Side-chain substitutions in a minibinder against a phage gp6-like connector protein

The target is the phage gp6-like head-tail connector protein from Cytophagales.

Target sequence: MSKILNEIDHALAAFDLSRGRPVAIELGELKYTQLVLDVAHLYRDGGELTTNTGRPLAYKGLEILRDELHVDRVRVI

Starting binder sequence: GLIRRFSRRLRRFVERFFAIRDAGGDSRRPFLALDREFRAFVREVRRAYPDPREAPDFMENIADFDEHLRIALSQ

Co-folded model of the target and the binder:
């Protein structure tokens, strides 16, 4: 299991559903880069993430957003 | 900060790598050009962080991208 995917899964599991449903996943620049590099090792027919096509990346139905302020953030919003 | 700026530059190298892969055609010459630029960037990074333990997550991303580039050039 990818280290960054584990971090995202833990953040999803920790999301407080009493405040609504998750909308997106925010990743800092270091984490976003780690995700892109980890997904590129997986064959693209895995279906969960896309890169280099101009489309936003998504994971488990949530759009991946870049956090410009915190390079190491992994947050579900 | 310096890590933020370096991380953005690495992301641009990563984006160029995949654009070359996805463009089709002869990818060897563009990968060699990218590799030369990346090596110059890594020298700049190592001057700023002579002890890689000062920025371990960033240096891991550097090593991971380097591996992608080595694989692409070996084919």

All structures and all effects of sequence changes described here are computed predictions, not measurements.

1. With N61L, the binder is predicted to grip the target about as well as the starting design. N61, in binder helix 3, hydrogen-bonds to the backbone of target L30 and rests against T33. Leucine gives up that bond but lies against target L30, T33 and Q34, so the added packing may offset the loss. The starting design remains the current lead.

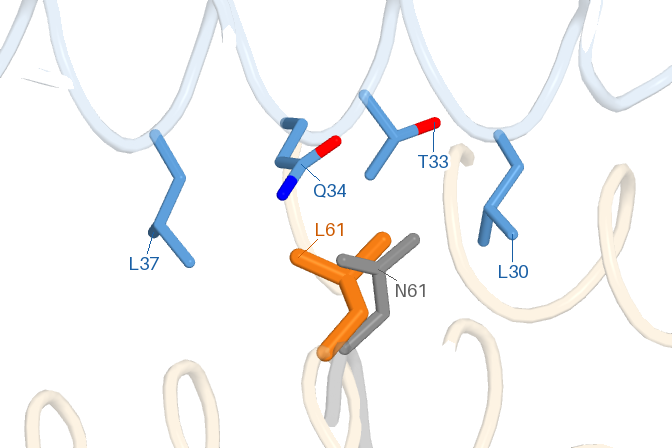
Binder substitution N61L, with the old side chain in gray, the new one in orange, and target L30, T33, Q34 and L37 in blue. These views use one predicted model apiece and draw its polar contacts as dashes; the text follows the consensus of the predictions, so the two can differ.

2. With D57E and H68L, both in helix 3, the binder is expected to bind more tightly. Binder D57 only grazes target L30, whereas the longer glutamate forms a salt bridge with target K31, despite approaching the like-charged E7. Binder H68 contacts target L37 and H41 and hydrogen-bonds to the L37 backbone; leucine instead sits against A40 and H41. Either the ion pair or the nonpolar packing could account for the gain, and both substitutions are carried forward.

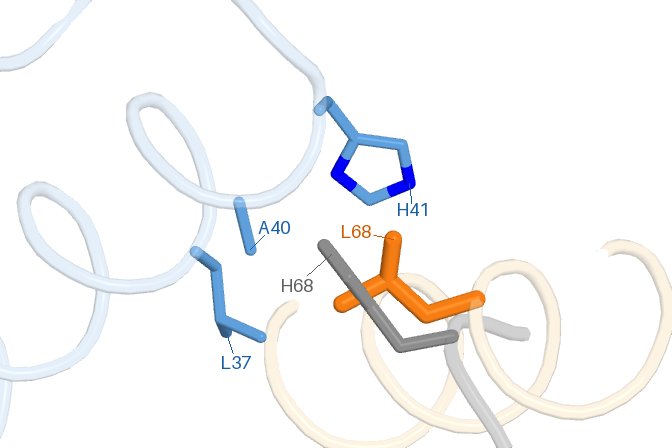
Binder substitution H68L beside target L37, A40 and H41.

3. Predicted binding after R11L is stronger. In binder helix 1, R11 lies against target E29 and Y32 and forms a salt bridge with E29, but it also brings a positive charge close to target R66. Leucine keeps the Y32 contact and adds V36. Hydrophobic packing and relief from repulsion probably outweigh the lost salt bridge. This mutant becomes the current lead.

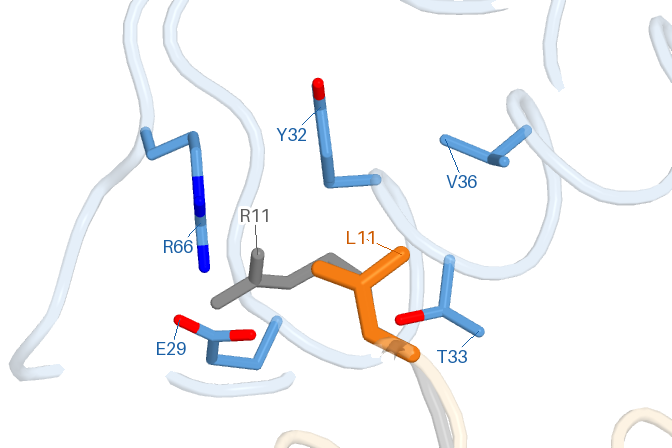
Binder substitution R11L among target E29, Y32, V36 and R66.

4. Together, E57K and D64Y are neutral with respect to predicted affinity. Reversing the charge at binder position 57 exchanges the salt bridge to target K31 for one to D72, leaving K31 as a repulsive neighbor. Binder D64 scarcely reaches the target, while tyrosine meets target L37, D38 and H41 and hydrogen-bonds to D38. The new contacts bring no evident net benefit, and neither substitution is kept.

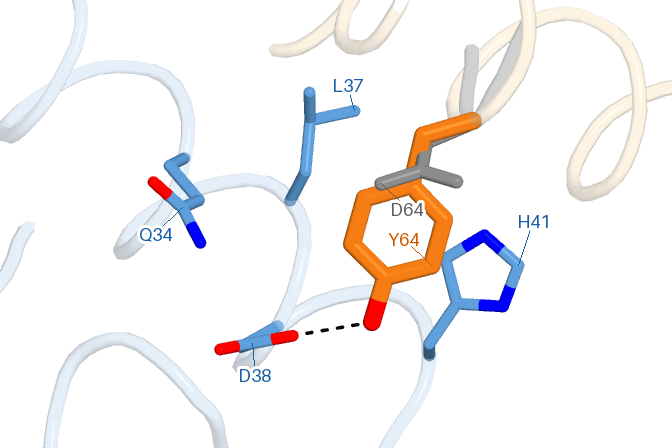
Binder substitution D64Y with target Q34, L37, D38 and H41.

5. The modeled complex suggests that F58Y with F65L loosens binding relative to the current lead. Tyrosine at binder position 58 touches target L30, as phenylalanine does. At binder position 65, the smaller leucine all but loses contact with target L37, and binder L11 also parts from target V36. Thinner hydrophobic packing is a plausible cause, although the added hydroxyl may contribute. The pair is set aside.

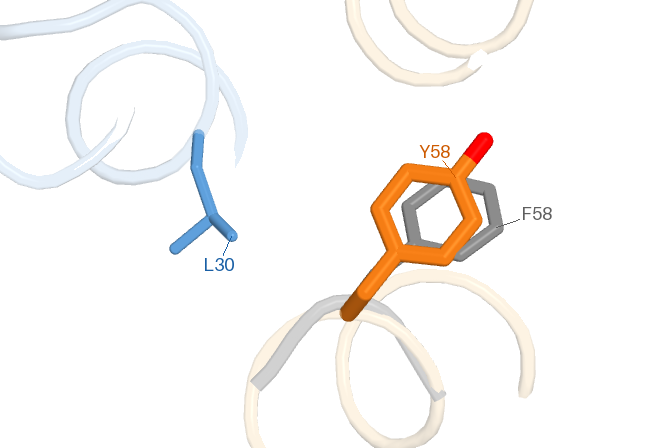
Binder substitution F58Y next to target L30.

6. With L11Y and E15P, the binder is predicted to grip the target far worse. Tyrosine at binder position 11 retains target Y32 but contacts R66 in place of V36. Proline removes the salt bridge between binder E15 and target R55 and, lacking a backbone amide hydrogen, may distort helix 1. Consistent with this, nearby binder F18 loses target V36 and G54. Neither substitution can be blamed alone, and the current lead stands.

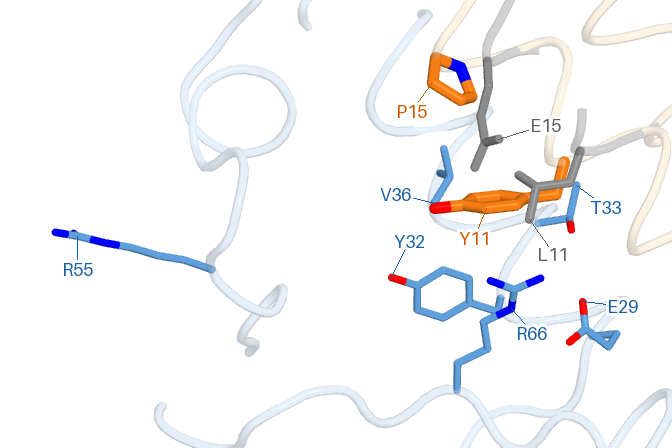
Binder substitutions L11Y and E15P with target Y32, V36, R55 and R66.

7. With S7W and F18Y, the binder is expected to bind much less tightly. In the current lead, the small S7 hydrogen-bonds to the backbone of target E29, and F18 nestles against target V36, A40 and G54. The mutant cannot be placed reliably on the target, so its contacts offer no explanation. Crowding by tryptophan and burial of the tyrosine hydroxyl are both possible. Neither substitution is retained.

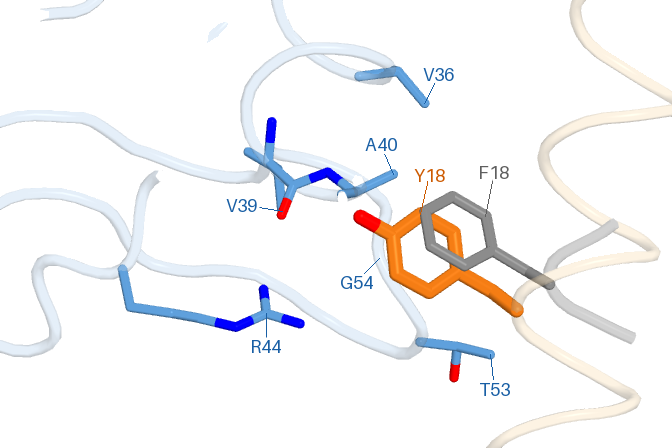
Binder substitution F18Y near target V36, V39, A40 and G54.

8. Computed binding after S7N and F58L is about the same. Asparagine at binder position 7 preserves the hydrogen bond to the target E29 backbone, touches L30 and adds a hydrogen bond to T33. Leucine at binder position 58 only brushes target L30, which phenylalanine contacts more fully, and binder L10 loses target T33. Small gains and losses may cancel. The current lead is unchanged.

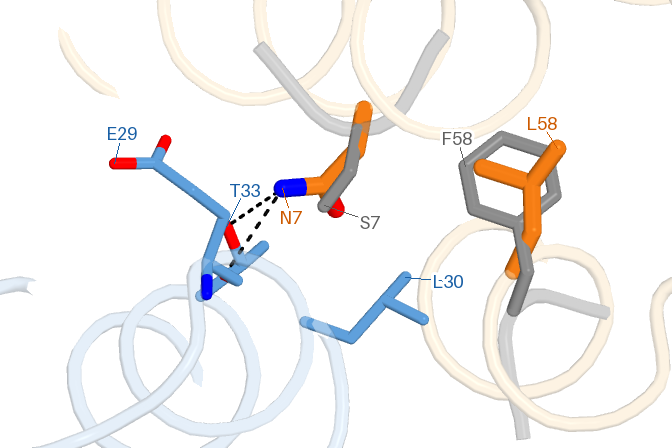
Binder substitutions S7N and F58L around target E29, L30 and T33.

9. The L68Q substitution sharply reduces predicted affinity. Binder L68 lies against target A40 and H41; glutamine stays with H41 and hydrogen-bonds to it, but lets go of A40. Binder V14 also loses target V36. Since this is the only substitution, it suggests that nonpolar contact here is worth more than a hydrogen bond, which a polar group could equally make with water. Leucine stays.

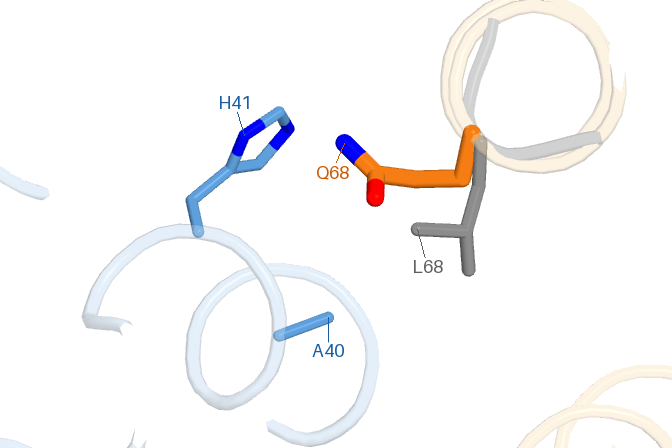
Binder substitution L68Q beside target A40 and H41.

10. In the modeled complex, R21M loosens binding compared with the current lead. R21, in binder helix 1, hydrogen-bonds to the backbone of target A40. The methionine side chain cannot donate such a bond and finds no lasting contact with the target. A polar anchor thus appears to be lost with no packing in return, and arginine is retained.

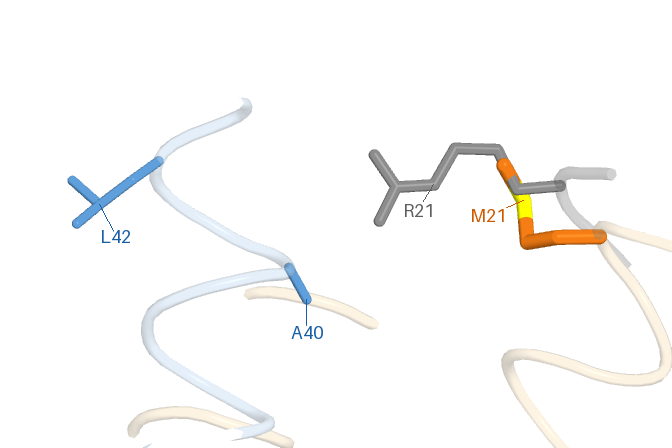
Binder substitution R21M near target A40 and L42.

11. With E15Q and N61L, the binder's predicted grip on the target is worse. Neutral glutamine loses the salt bridge from binder E15 to target R55. Leucine at binder position 61 again trades the hydrogen bond to target L30 for broader packing, here against L30, T33, Q34 and L37. Because N61L alone is neutral in mutant 1, the lost salt bridge is the likelier cause, though the background differs. Both substitutions are dropped.

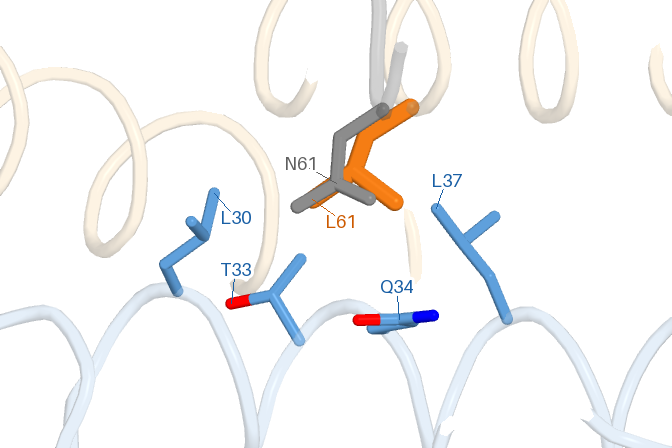
Binder substitution N61L among target L30, T33, Q34 and L37.

12. With E60Y, the binder is expected to bind about as tightly. E60, in binder helix 3, forms a salt bridge with target K3, whereas tyrosine makes only glancing contact with target Q34. This ion pair seems to contribute little, as is common when water competes for the charges. The substitution is not adopted.

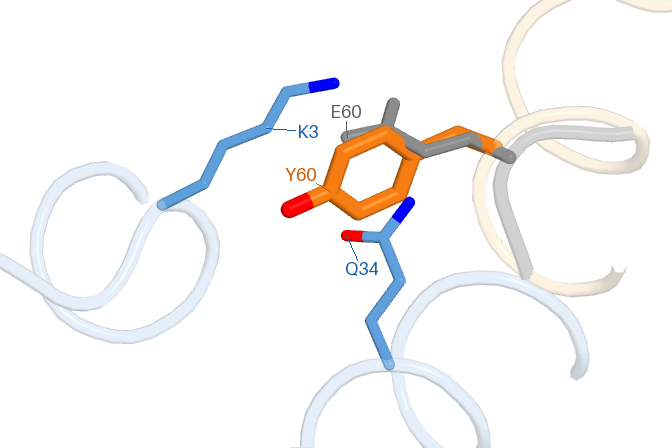
Binder substitution E60Y with target K3 and Q34.

13. Modeled binding after L11F and F18W is weaker. Phenylalanine at binder position 11 keeps target Y32 and V36 and extends to R66. Tryptophan at binder position 18 keeps target V36 and G54 but exchanges A40 for R55. Binder I3 also loses target L30, so the larger side chains may shift how helix 1 sits. Their separate effects are unresolved, and neither is kept.

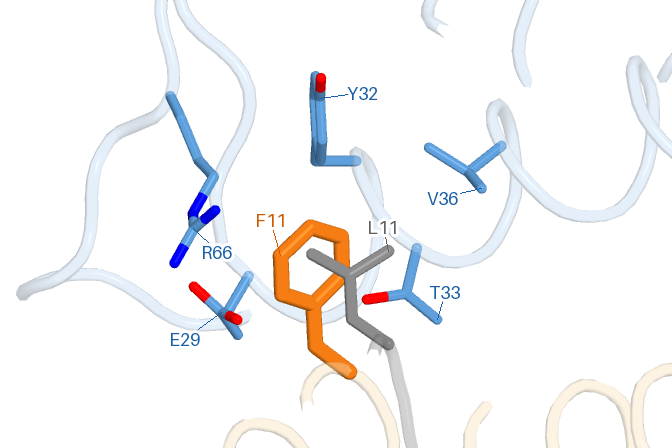
Binder substitution L11F among target Y32, V36 and R66.

14. The F17W and F58L substitutions together enhance predicted affinity. Binder F17, in helix 1, has no consistent contact with the target, but the larger tryptophan reaches target A40. Leucine at binder position 58 maintains contact with target L30, which binder S7 and E57 now also touch. F58L is part of the neutral mutant 8, which points toward tryptophan as the source of the gain without isolating it. This mutant becomes the current lead.

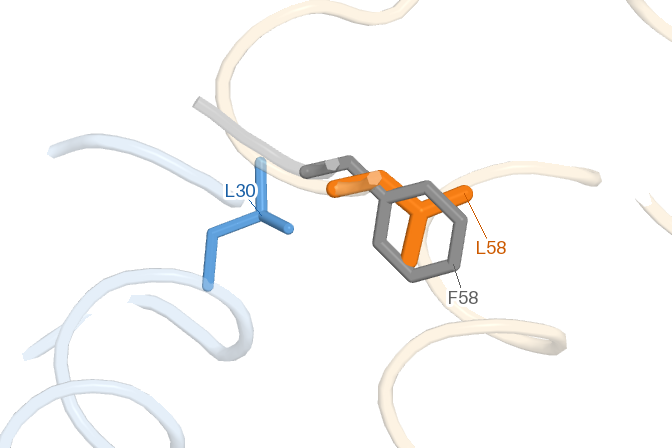
Binder substitution F58L next to target L30.

15. The modeled complex suggests that L68E weakens binding relative to the current lead. Like glutamine, glutamate hydrogen-bonds to target H41 but lacks leucine's contact with A40. Neighboring contacts suffer too: binder D64 loses target L37 and H41, and binder E67 loses H41. A second polar replacement thus supports a preference for a nonpolar side chain here, and leucine is kept.

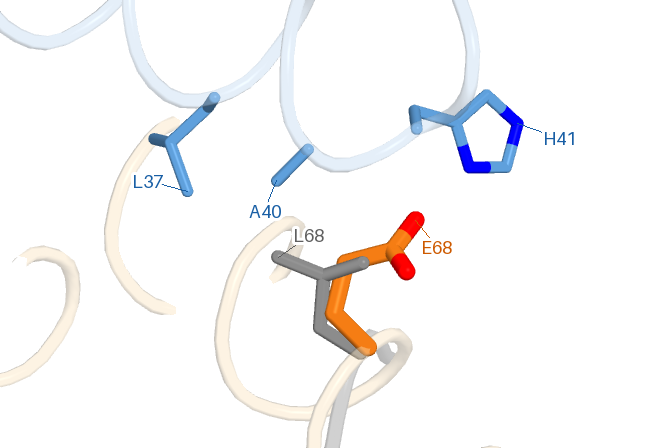
Binder substitution L68E beside target L37, A40 and H41.

16. With S7N, the binder is predicted to hold the target about equally well. In the current lead, S7 already hydrogen-bonds to target T33 and to the backbone of E29, and asparagine reproduces both bonds. Some packing is lost, including binder L10 against target T33 and binder V14 against target V36, at no apparent cost. Serine remains.

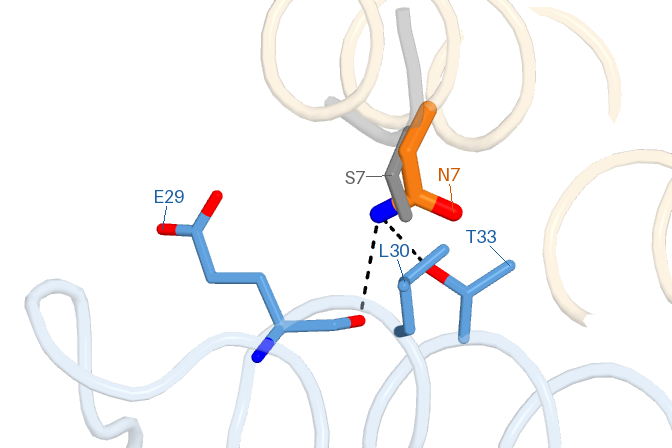
Binder substitution S7N with target E29, L30 and T33.

The best design overall is mutant 14, which carries R11L, F17W, D57E, F58L and H68L. It is predicted to bind far more tightly than the starting design, and its interface is modeled with confidence.

Final binder sequence: GLIRRFSRRLLRFVERWFAIRDAGGDSRRPFLALDREFRAFVREVRRAYPDPREAPELMENIADFDELLRIALSQ

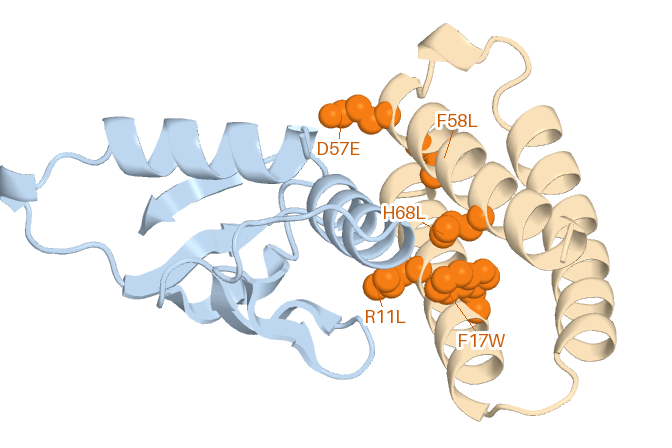
The whole final complex, with the target in pale blue, the binder in pale orange, and side chains that differ from the start as orange spheres.

The predictions favor a binder whose helices 1 and 3 cover the target helix from E29 to H41 with well-fitted nonpolar side chains. The clearest cases are leucine at binder position 11, against target Y32 and V36, and leucine at 68, against target A40 and H41. With evidence only from paired substitutions, they also favor binder W17 and F18 around target A40, and binder F65 against target L37. Either leucine or phenylalanine at binder position 58 can meet target L30.

Among the binder's polar residues, the predictions favor R21, probably E15 opposite target R55, and a compact hydrogen-bonding side chain such as serine or asparagine at position 7. Binder E57 pairs with target K31, though its own contribution is uncertain, while binder positions 60 and 61 tolerate the single substitutions tried.

The predictions argue against glutamine or glutamate at binder position 68, arginine at 11 and methionine at 21. Paired substitutions also advise caution with proline within helix 1, tryptophan at 7, aromatic rings at 11, a larger ring at 18 and a smaller side chain at 65.